Client: A glutamate on the target, a PIN domain-containing protein, sits right where the third helix of my minibinder begins.

The target sequence is MGEEGCSEKSPFQLAGSIRDADNHAMKVQRVYVDTSVLGGGFDEEFAPWSNGLMRDFRRGNFEAATSDVVAAEVEPAPDEVQSKYAELESYGATVVEVTEDVVELADAYERRGILSSNHRDDGLHIAAATVHAVDVLTSWNFQHIVHIEKIRRFNTVNQEPGYKPIDIRSPREVTTHGPGEKDV

The starting binder is MSERRRRLKEWLLSMIKMFLRRFKRAFGFDGDDGDMDDDDALRFLLERFPNSPTAKLIRYLLKIIRKYQ

Predicted structure:
């Protein structure tokens, strides 16, 4: 009688409860946006997907993240991009910091020849998202960020000091809102 | 160790210059009226716009550099 209220779960029951589909379906992923995603709301080609992702943040489908690098990049940007950054902040975006670990990882991308010295700021985005364990990095920068060969090489470097691989996608691959969907 | 520290210091200084150049372009300090010296631009940014995101980022990078002195 007394031991019935103090039961121990088997290792298999604990593993099963961790994989509960309802808990997994309710997990909110942290999605990093760079400045290109914010600016994409004003580009006819990218706007349906950038705006779709912003709607996802407003509705709480994803947790928004960005960084001190994006804040600095937005400061000299057109007013409409600055307004998008403020909108992102209003959805509770986490602004991750450029720490010493971020700098060391970004430098490693250059040392391995993945990015040239002209693209060190692109490396800061990937390193910041990786060090702070963001679930998905989104960007429209196909040349230096959303590039299949470079993504593999970024993640090889990320794993050397023990970071989890970062999932790098365009907003088109992430948003739950397709083109032409209205804000509801 | 001294070679890695030197490389990271140079890497950090180049990032500071990059963001400083973006600041100069946005505020018109590098166009037809001539390019402001980087040391003067840095002082101007940190004194006149201490709370700007660019100033905050540059202060963080400078703080990291001091660890590699």
């Amino acid at each position: 009688m007394g031991e019935e209220g103090c039961s121990e779960k088997s290792p298999f029951q604990l593993a099963g409860s961790i994989r509960d589909a309802d808990n997994h379906a309710m997990k909110v992923q942290r999605v990093y946006v760079d400045t290109s995603v914010l600016g994409g709301g004003f580009d006819e080609e990218f706007a349906p997907w950038s705006n779709g992702l912003m709607r996802d943040f407003r509705r709480g489908n994803f947790e928004a993240a960005t960084s001190d690098v994006v804040a600095a990049e937005v400061e000299p940007a057109p007013d409409e991009v600055q307004s998008k950054y403020a909108e992102l902040e209003s959805y509770g975006a986490t602004v991750v910091e450029v720490t010493e670990d971020v700098v060391e990882l970004a430098d490693a991308y250059e040392r391995r020849g993945i990015l040239s010295s002209n693209h060190r700021d692109d490396g800061l985005h990937i390193a910041a998202a990786t060090v702070h364990a963001v679930d998905v990095l989104t960007s429209w920068n196909f040349q230096h960020i959303v590039h299949i060969e470079k993504i593999r090489r970024f993640n090889t470097v990320n794993q050397e000091p023990g970071y989890k691989p970062i999932d790098i996608r365009s907003p088109r691959e992430v948003t739950t809102h397709g083109p032409g969907e209205k804000d509801v | 160790m001294s070679e890695r520290r030197r490389r990271l210091k140079e890497w950090l200084l180049s990032m500071i210059k990059m963001f400083l150049r973006r600041f100069k372009r946005a505020f018109g300090f590098d166009g037809d009226d001539g390019d402001m010296d980087d040391d003067d631009a840095l002082r101007f940014l940190l004194e006149r716009f201490p709370n700007s995101p660019t100033a905050k980022l540059i202060r963080y990078l400078l703080k990291i550099i001091r660890k590699y002195q």

Consultant: That is target Glu75, on a largely acidic surface with hydrophobic patches, which the binder meets with its first and third helices. All structures and binding outcomes here are computational estimates, not measurements. Each candidate is compared with the parent sequence, meaning the best design so far.

Client: Assume L12I, T54K and Y60F are introduced into the binder. Is binding predicted to drop?

Consultant: Yes, sharply, and no reliable pose emerges. In the parent, Leu12 rests on target Val103, Tyr60 grazes target Asp68 and Glu97, and Thr54 hydrogen-bonds to Glu75 through both backbone and side chain. Losing the threonine hydroxyl may matter, but the edits can't be separated.

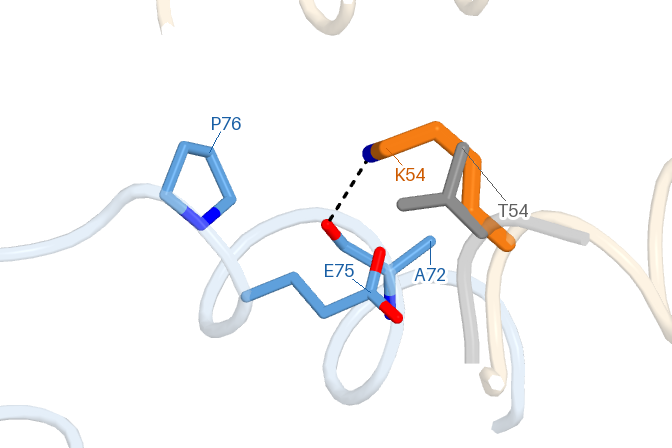
T54K near target Ala72, Glu75 and Pro76, with the old side chain gray, the new one orange and target residues blue. The close-ups each come from a single predicted structure, whose polar contacts are dashed; the description keeps to bonds found in a majority of the models.

Client: Is the W11M variant, edited in the first helix, predicted to bind more strongly?

Consultant: No, more weakly. Trp11 lies against target Val103, Ala106, Asp107, Arg120 and Leu124 and hydrogen-bonds to Glu110. Methionine keeps only Asp107 and Arg120, probably because a slim chain can't replace the broad ring and its NH donor.

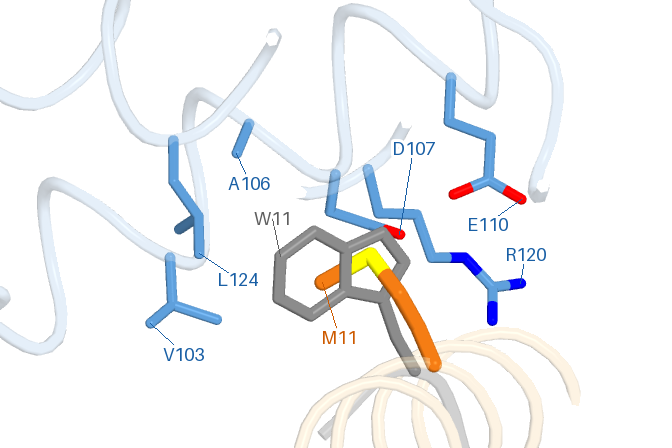
W11M among target Val103, Ala106, Asp107, Glu110, Arg120 and Leu124.

Client: Is F19L, further along that helix, neutral for binding?

Consultant: No, it's predicted to be very detrimental. Phe19 packs against target Ala72, which leucine hardly reaches. Binder Met15 also loses target Arg120, and binder Leu57 loses Ala72, so the ring may support the surrounding packing.

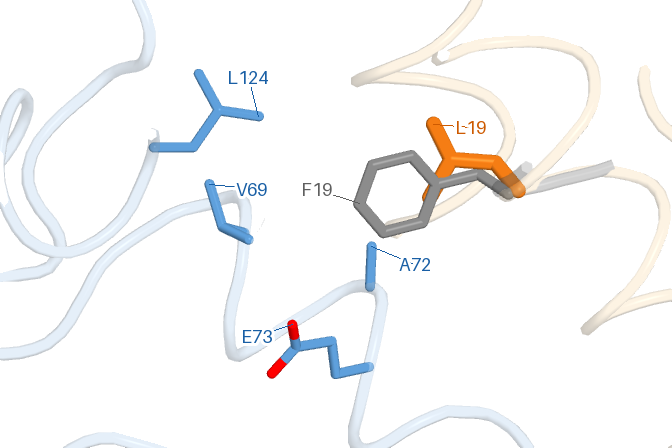
F19L beside target Val69, Ala72, Glu73 and Leu124.

Client: What do E10R, R22I and K67D together do to affinity?

Consultant: They lower predicted affinity greatly, leaving no trustworthy pose. Binder Glu10 only brushes target Arg120, but Arg22 forms salt bridges with target Glu73 and Asp121, and Lys67 with target Glu100. Removing or reversing positive charges facing acids is a plausible cause, though no edit is isolated.

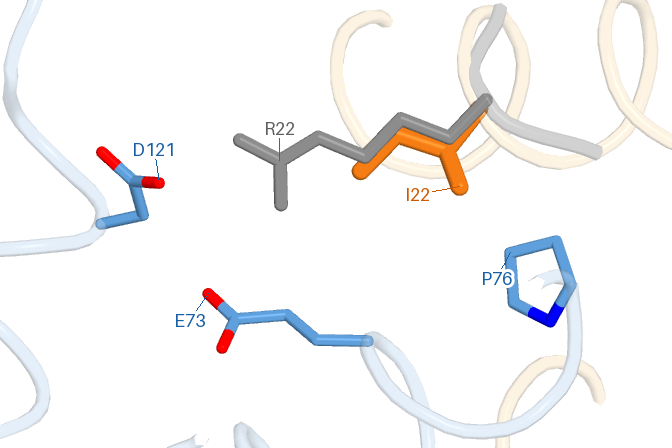
R22I near target Glu73, Pro76 and Asp121.

Client: Do R4H, L8V and A26Y, all in the first helix, bring about stronger binding than the parent's?

Consultant: Yes, stronger binding is predicted, and this candidate becomes the parent sequence. His4 hydrogen-bonds to target Glu104, where Arg4 sat near the like charge of target Arg111. Tyr26 extends alanine's contact with target Pro76 to Glu75. Val8 largely gives up leucine's packing on target Asp107, and binder Arg22 loses its bridge to Glu73. Charge relief and added packing may both help, but the credit belongs to the set.

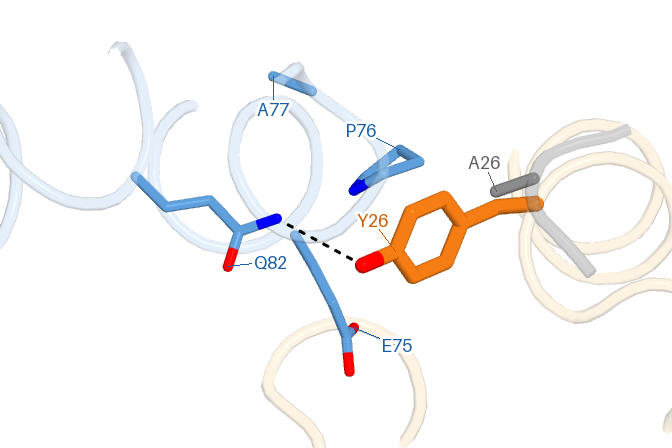
A26Y near target Glu75, Pro76, Ala77 and Gln82.

Client: Could you help me understand how V8E, L12Y and Y68L affect recognition of the target?

Consultant: Predicted recognition suffers badly. Binder Tyr68 hydrogen-bonds to target Glu100 and Glu104, whereas leucine has no hydroxyl and makes no lasting contact. Glu8 loses valine's light touch on the target, perhaps repelled by nearby acids, and His4 loses its hydrogen bond. Tyr12 still meets target Val103. The lost polar contacts are the likeliest explanation.

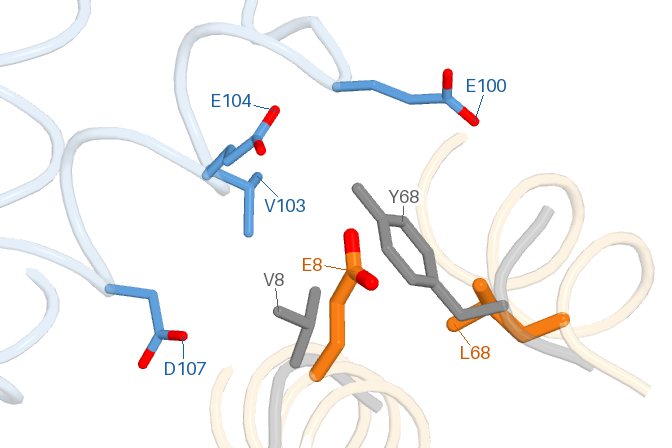
Y68L and V8E near target Glu100, Val103, Glu104 and Asp107.

Client: Assume Y26S, P53E and I64Y go in. Is binding predicted to fall?

Consultant: Yes, steeply, with no dependable pose. Besides removing the Tyr26 ring, these edits replace Pro53, which packs against target Ala71 and Glu75, and Ile64, which lies on target Thr99 and Glu100. An acid beside Glu75 or excess bulk at position 64 could be responsible.

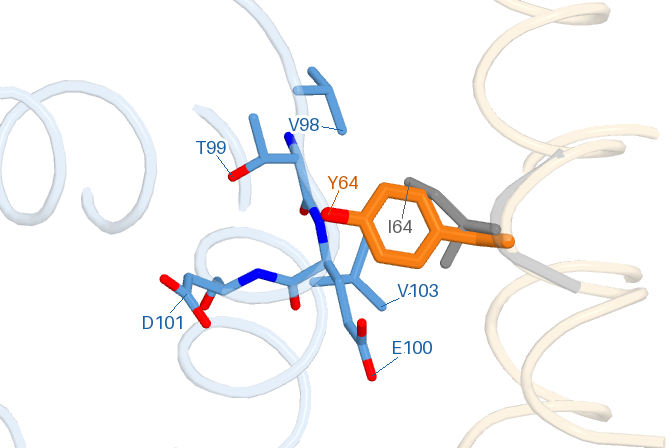
I64Y laid onto the parent's pose, near target Val98, Thr99, Glu100, Asp101 and Val103.

Client: Is the Y60R variant, edited in the third helix, predicted to bind more strongly?

Consultant: Yes, it appears to bind much more strongly, and it becomes the parent sequence. Tyr60 simply rests against target Asp68. Arginine forms salt bridges with Asp68 and Glu97 and packs along Glu97 and Val98, while binder Ile64 also gains target Val98. A long, positive side chain seems well matched to these acids, and here the edit stands alone.

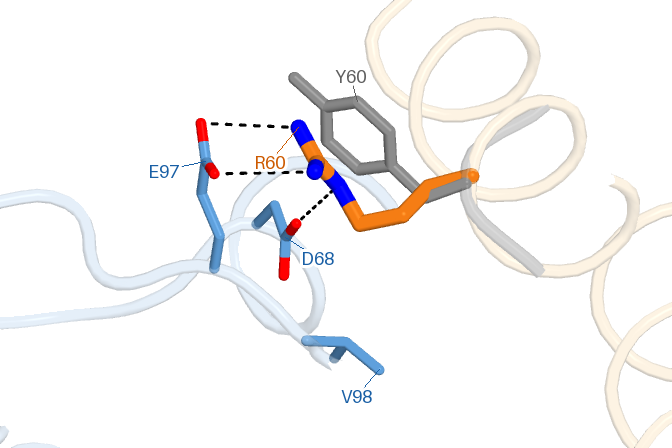
Y60R with target Asp68, Glu97 and Val98.

Client: Is the combination of M15I, F19H and L45V neutral?

Consultant: Yes, it's predicted to be neutral, so the parent stays. Ile15 keeps methionine's contacts with target Arg120 and Leu124 but loses Asp121. Position 45, in the second helix, has no steady target contact either way. His19 still packs against Ala72, which leucine barely managed, suggesting that a flat ring matters there.

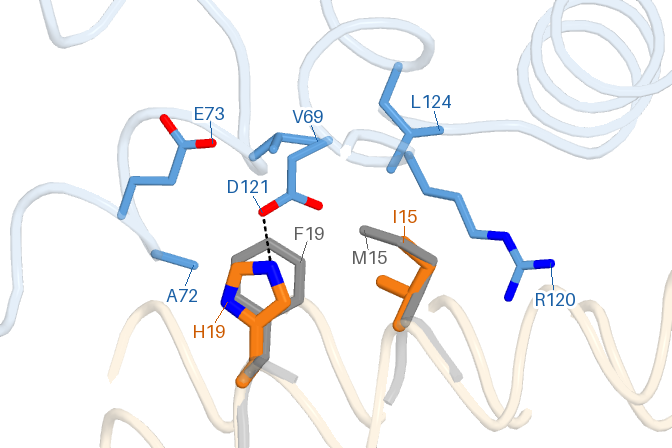
M15I and F19H near target Val69, Ala72, Glu73, Arg120, Asp121 and Leu124.

Client: What does Y26S alone do to affinity?

Consultant: Nothing meaningful; predicted affinity holds steady. Serine retains target Pro76 and loses Glu75. The ring looks dispensable in this parent, which points toward P53E or I64Y in the earlier loss involving Y26S.

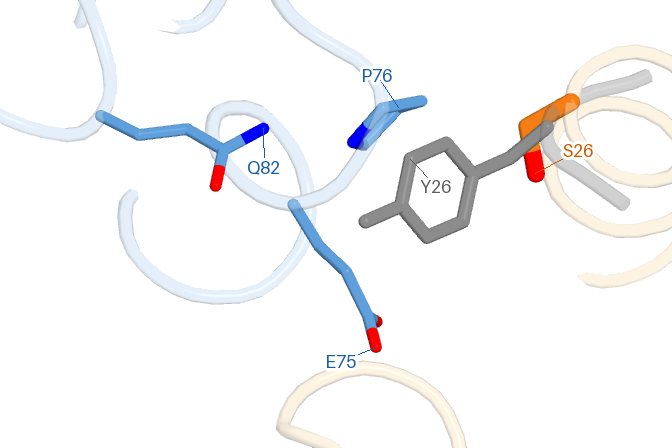
Y26S near target Glu75, Pro76 and Gln82.

Client: Does K63E, in the third helix, bring about stronger binding?

Consultant: No, predicted binding matches the parent's. Neither lysine nor glutamate holds a contact with the target, which probably explains why this charge reversal is tolerated.

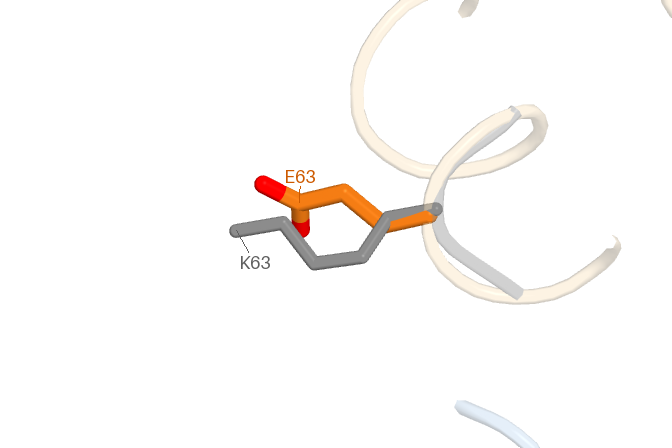
K63E, with no target residue close enough to draw.

Client: I wonder how W11F, P53R and T54K affect recognition.

Consultant: Recognition is predicted to suffer. Phe11 covers much of tryptophan's patch but loses target Leu124 and the hydrogen bond to Glu110. Arg53 keeps proline's contacts, adding target Tyr85 and a backbone hydrogen bond to Glu75. Lys54 retains its backbone bond to Glu75 but lacks threonine's side-chain bond. Binder Ser14 also loses its bond to target Arg120. The missing hydrogen bonds may outweigh the gains, though no single edit can be blamed.

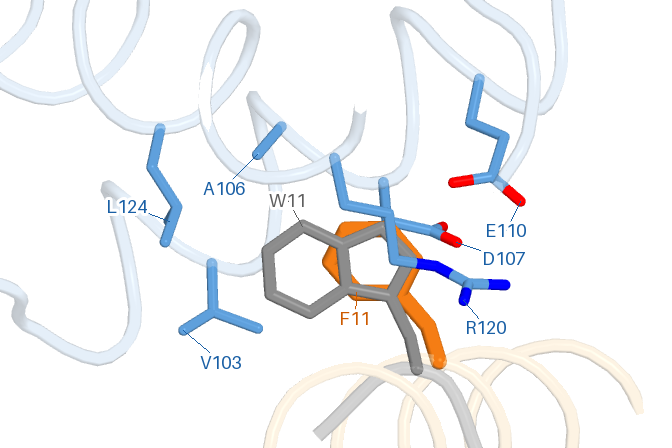
W11F among target Val103, Ala106, Asp107, Glu110, Arg120 and Leu124.

Client: Assume G31A is introduced in the loop after the first helix. Is binding predicted to drop?

Consultant: No, it's predicted to stay level. Neither glycine nor alanine engages the target, and the loop seems to accommodate the extra methyl.

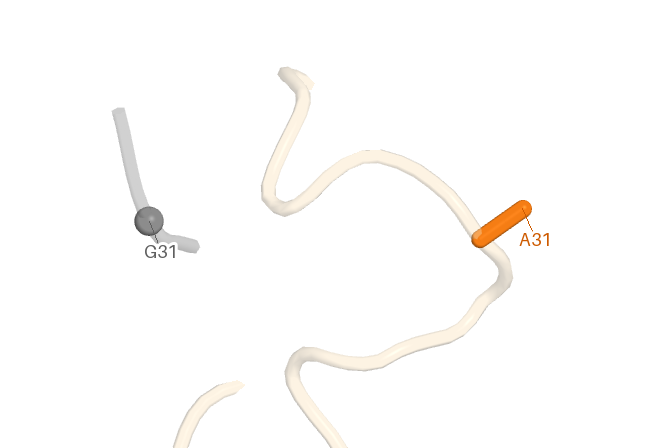
G31A, with the old binder laid onto the new pose and no target residue close enough to draw.

Client: Is the variant with only M15I predicted to bind more strongly?

Consultant: No, it appears comparable. Isoleucine again keeps target Arg120 and Leu124 while giving up Asp121, so hydrophobic packing on that pair seems sufficient.

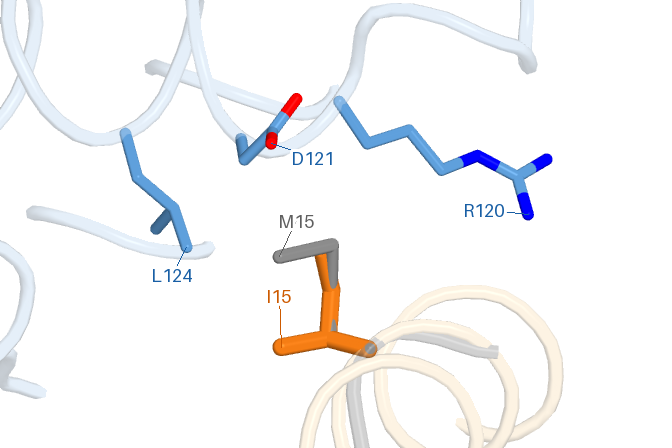
M15I beside target Arg120, Asp121 and Leu124.

Client: Are L57F, I64S and K67R, all in the third helix, neutral together?

Consultant: No, they're predicted to be highly detrimental. Phe57 adds target Asp68 and Val69 to leucine's Ala72 and Val98, and Arg67 preserves the Glu100 salt bridge. However, Ser64 abandons isoleucine's packing on Val98 and Thr99 and scarcely reaches Glu100, which binder Tyr68 also loses. That gap may be the cause, although crowding by phenylalanine remains possible.

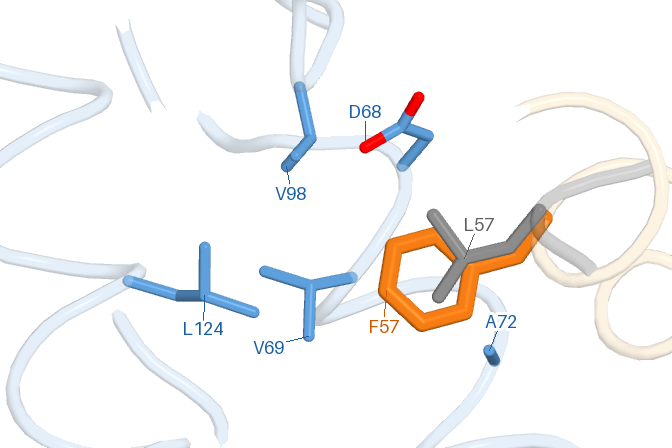
L57F near target Asp68, Val69, Ala72, Val98 and Leu124.

Client: What does Y26R do to affinity?

Consultant: Predicted affinity is essentially unchanged. Arginine gives up tyrosine's packing on target Glu75, keeps Pro76, hydrogen-bonds to its backbone and forms a salt bridge with Asp79. These bonds at the edge of the site may be too exposed to water to add much.

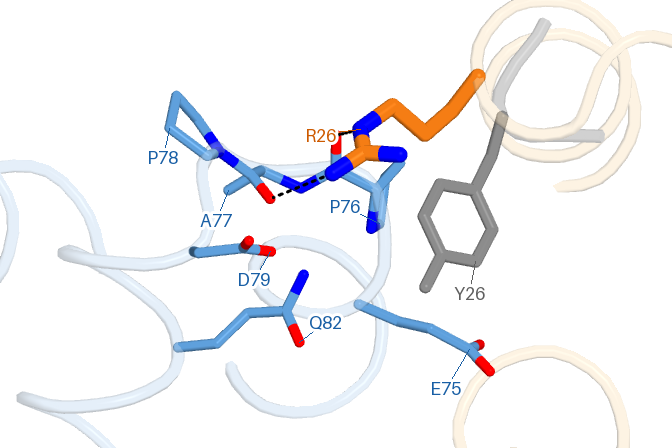
Y26R near target Glu75, Pro76, Ala77, Pro78, Asp79 and Gln82.

Client: Does S52A, just before the third helix, strengthen binding?

Consultant: No, computed binding matches the parent's. Serine's hydrogen bond to target Glu75 gives way to a faint contact, perhaps tolerated because binder Thr54 is still there to hold that glutamate.

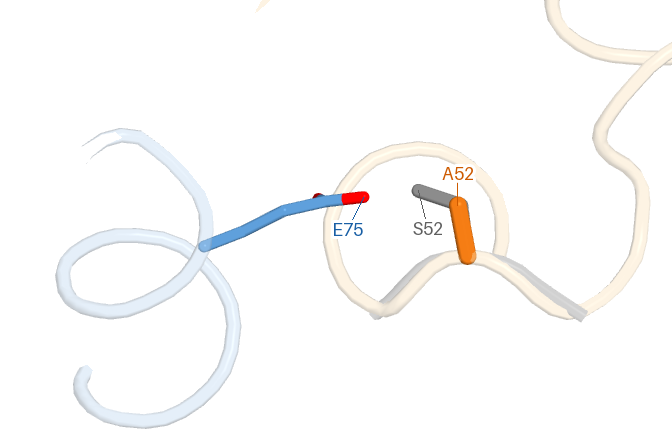
S52A beside target Glu75.

Client: Could you explain the effect of M15K, F19K and I64S on recognition?

Consultant: Predicted recognition deteriorates severely, and no credible pose remains. In the parent, Met15 covers target Leu124, Phe19 covers Ala72 and Ile64 covers Val98. Putting charged or polar groups on all these nonpolar spots probably undermines the packing, though their separate effects are unknown.

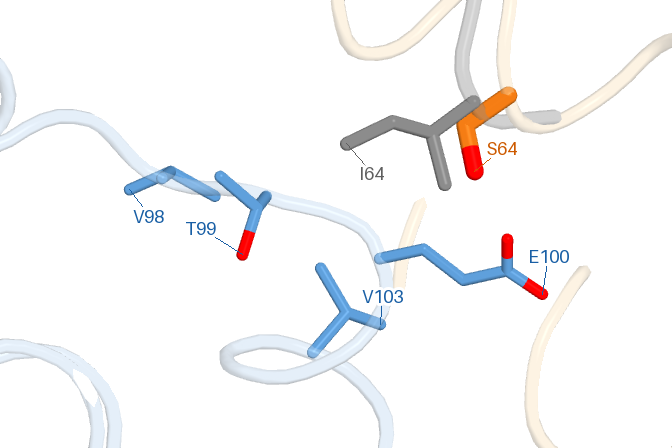
I64S laid onto the parent's pose, near target Val98, Thr99, Glu100 and Val103.

Client: Which design comes out best overall?

Consultant: The one carrying R4H, L8V, A26Y and Y60R. It has a confidently modelled interface and is predicted to bind far better than the starting binder.

Its sequence is MSEHRRRVKEWLLSMIKMFLRRFKRYFGFDGDDGDMDDDDALRFLLERFPNSPTAKLIRRLLKIIRKYQ

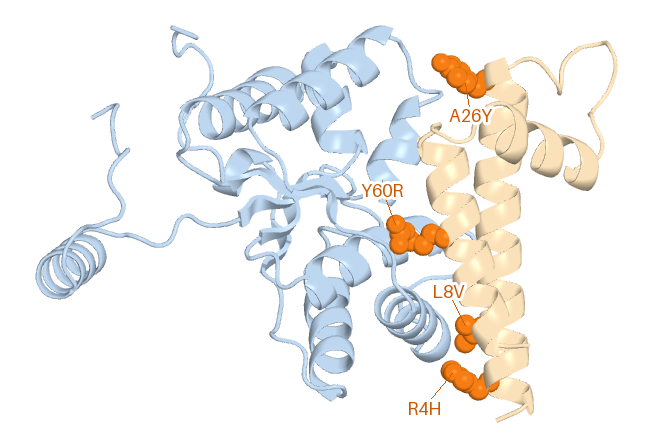
The final complex, with the target pale blue, the binder pale orange and side chains that differ from the start as orange spheres.

Client: So what does this target want from a binder?

Consultant: The predictions favor ring-shaped anchors and well-placed positive charge. Single edits support tryptophan at binder position 11, spanning target Val103 to Leu124 and bonding to Glu110; a ring at 19 over Ala72; and arginine at 60 between Asp68 and Glu97. Position 15 accepts methionine or isoleucine.

Evidence from combined edits is less certain, but favors keeping His4 near target Glu104, Thr54 on Glu75, a medium-sized hydrophobic residue at 64, and Arg22, Lys67 and Tyr68 facing target acids. Positions 26, 31, 52 and 63 tolerate the single edits tried, without predicted gain. The predictions argue against trimming the anchors, putting acids opposite the target's acids, or placing charge on its hydrophobic patches.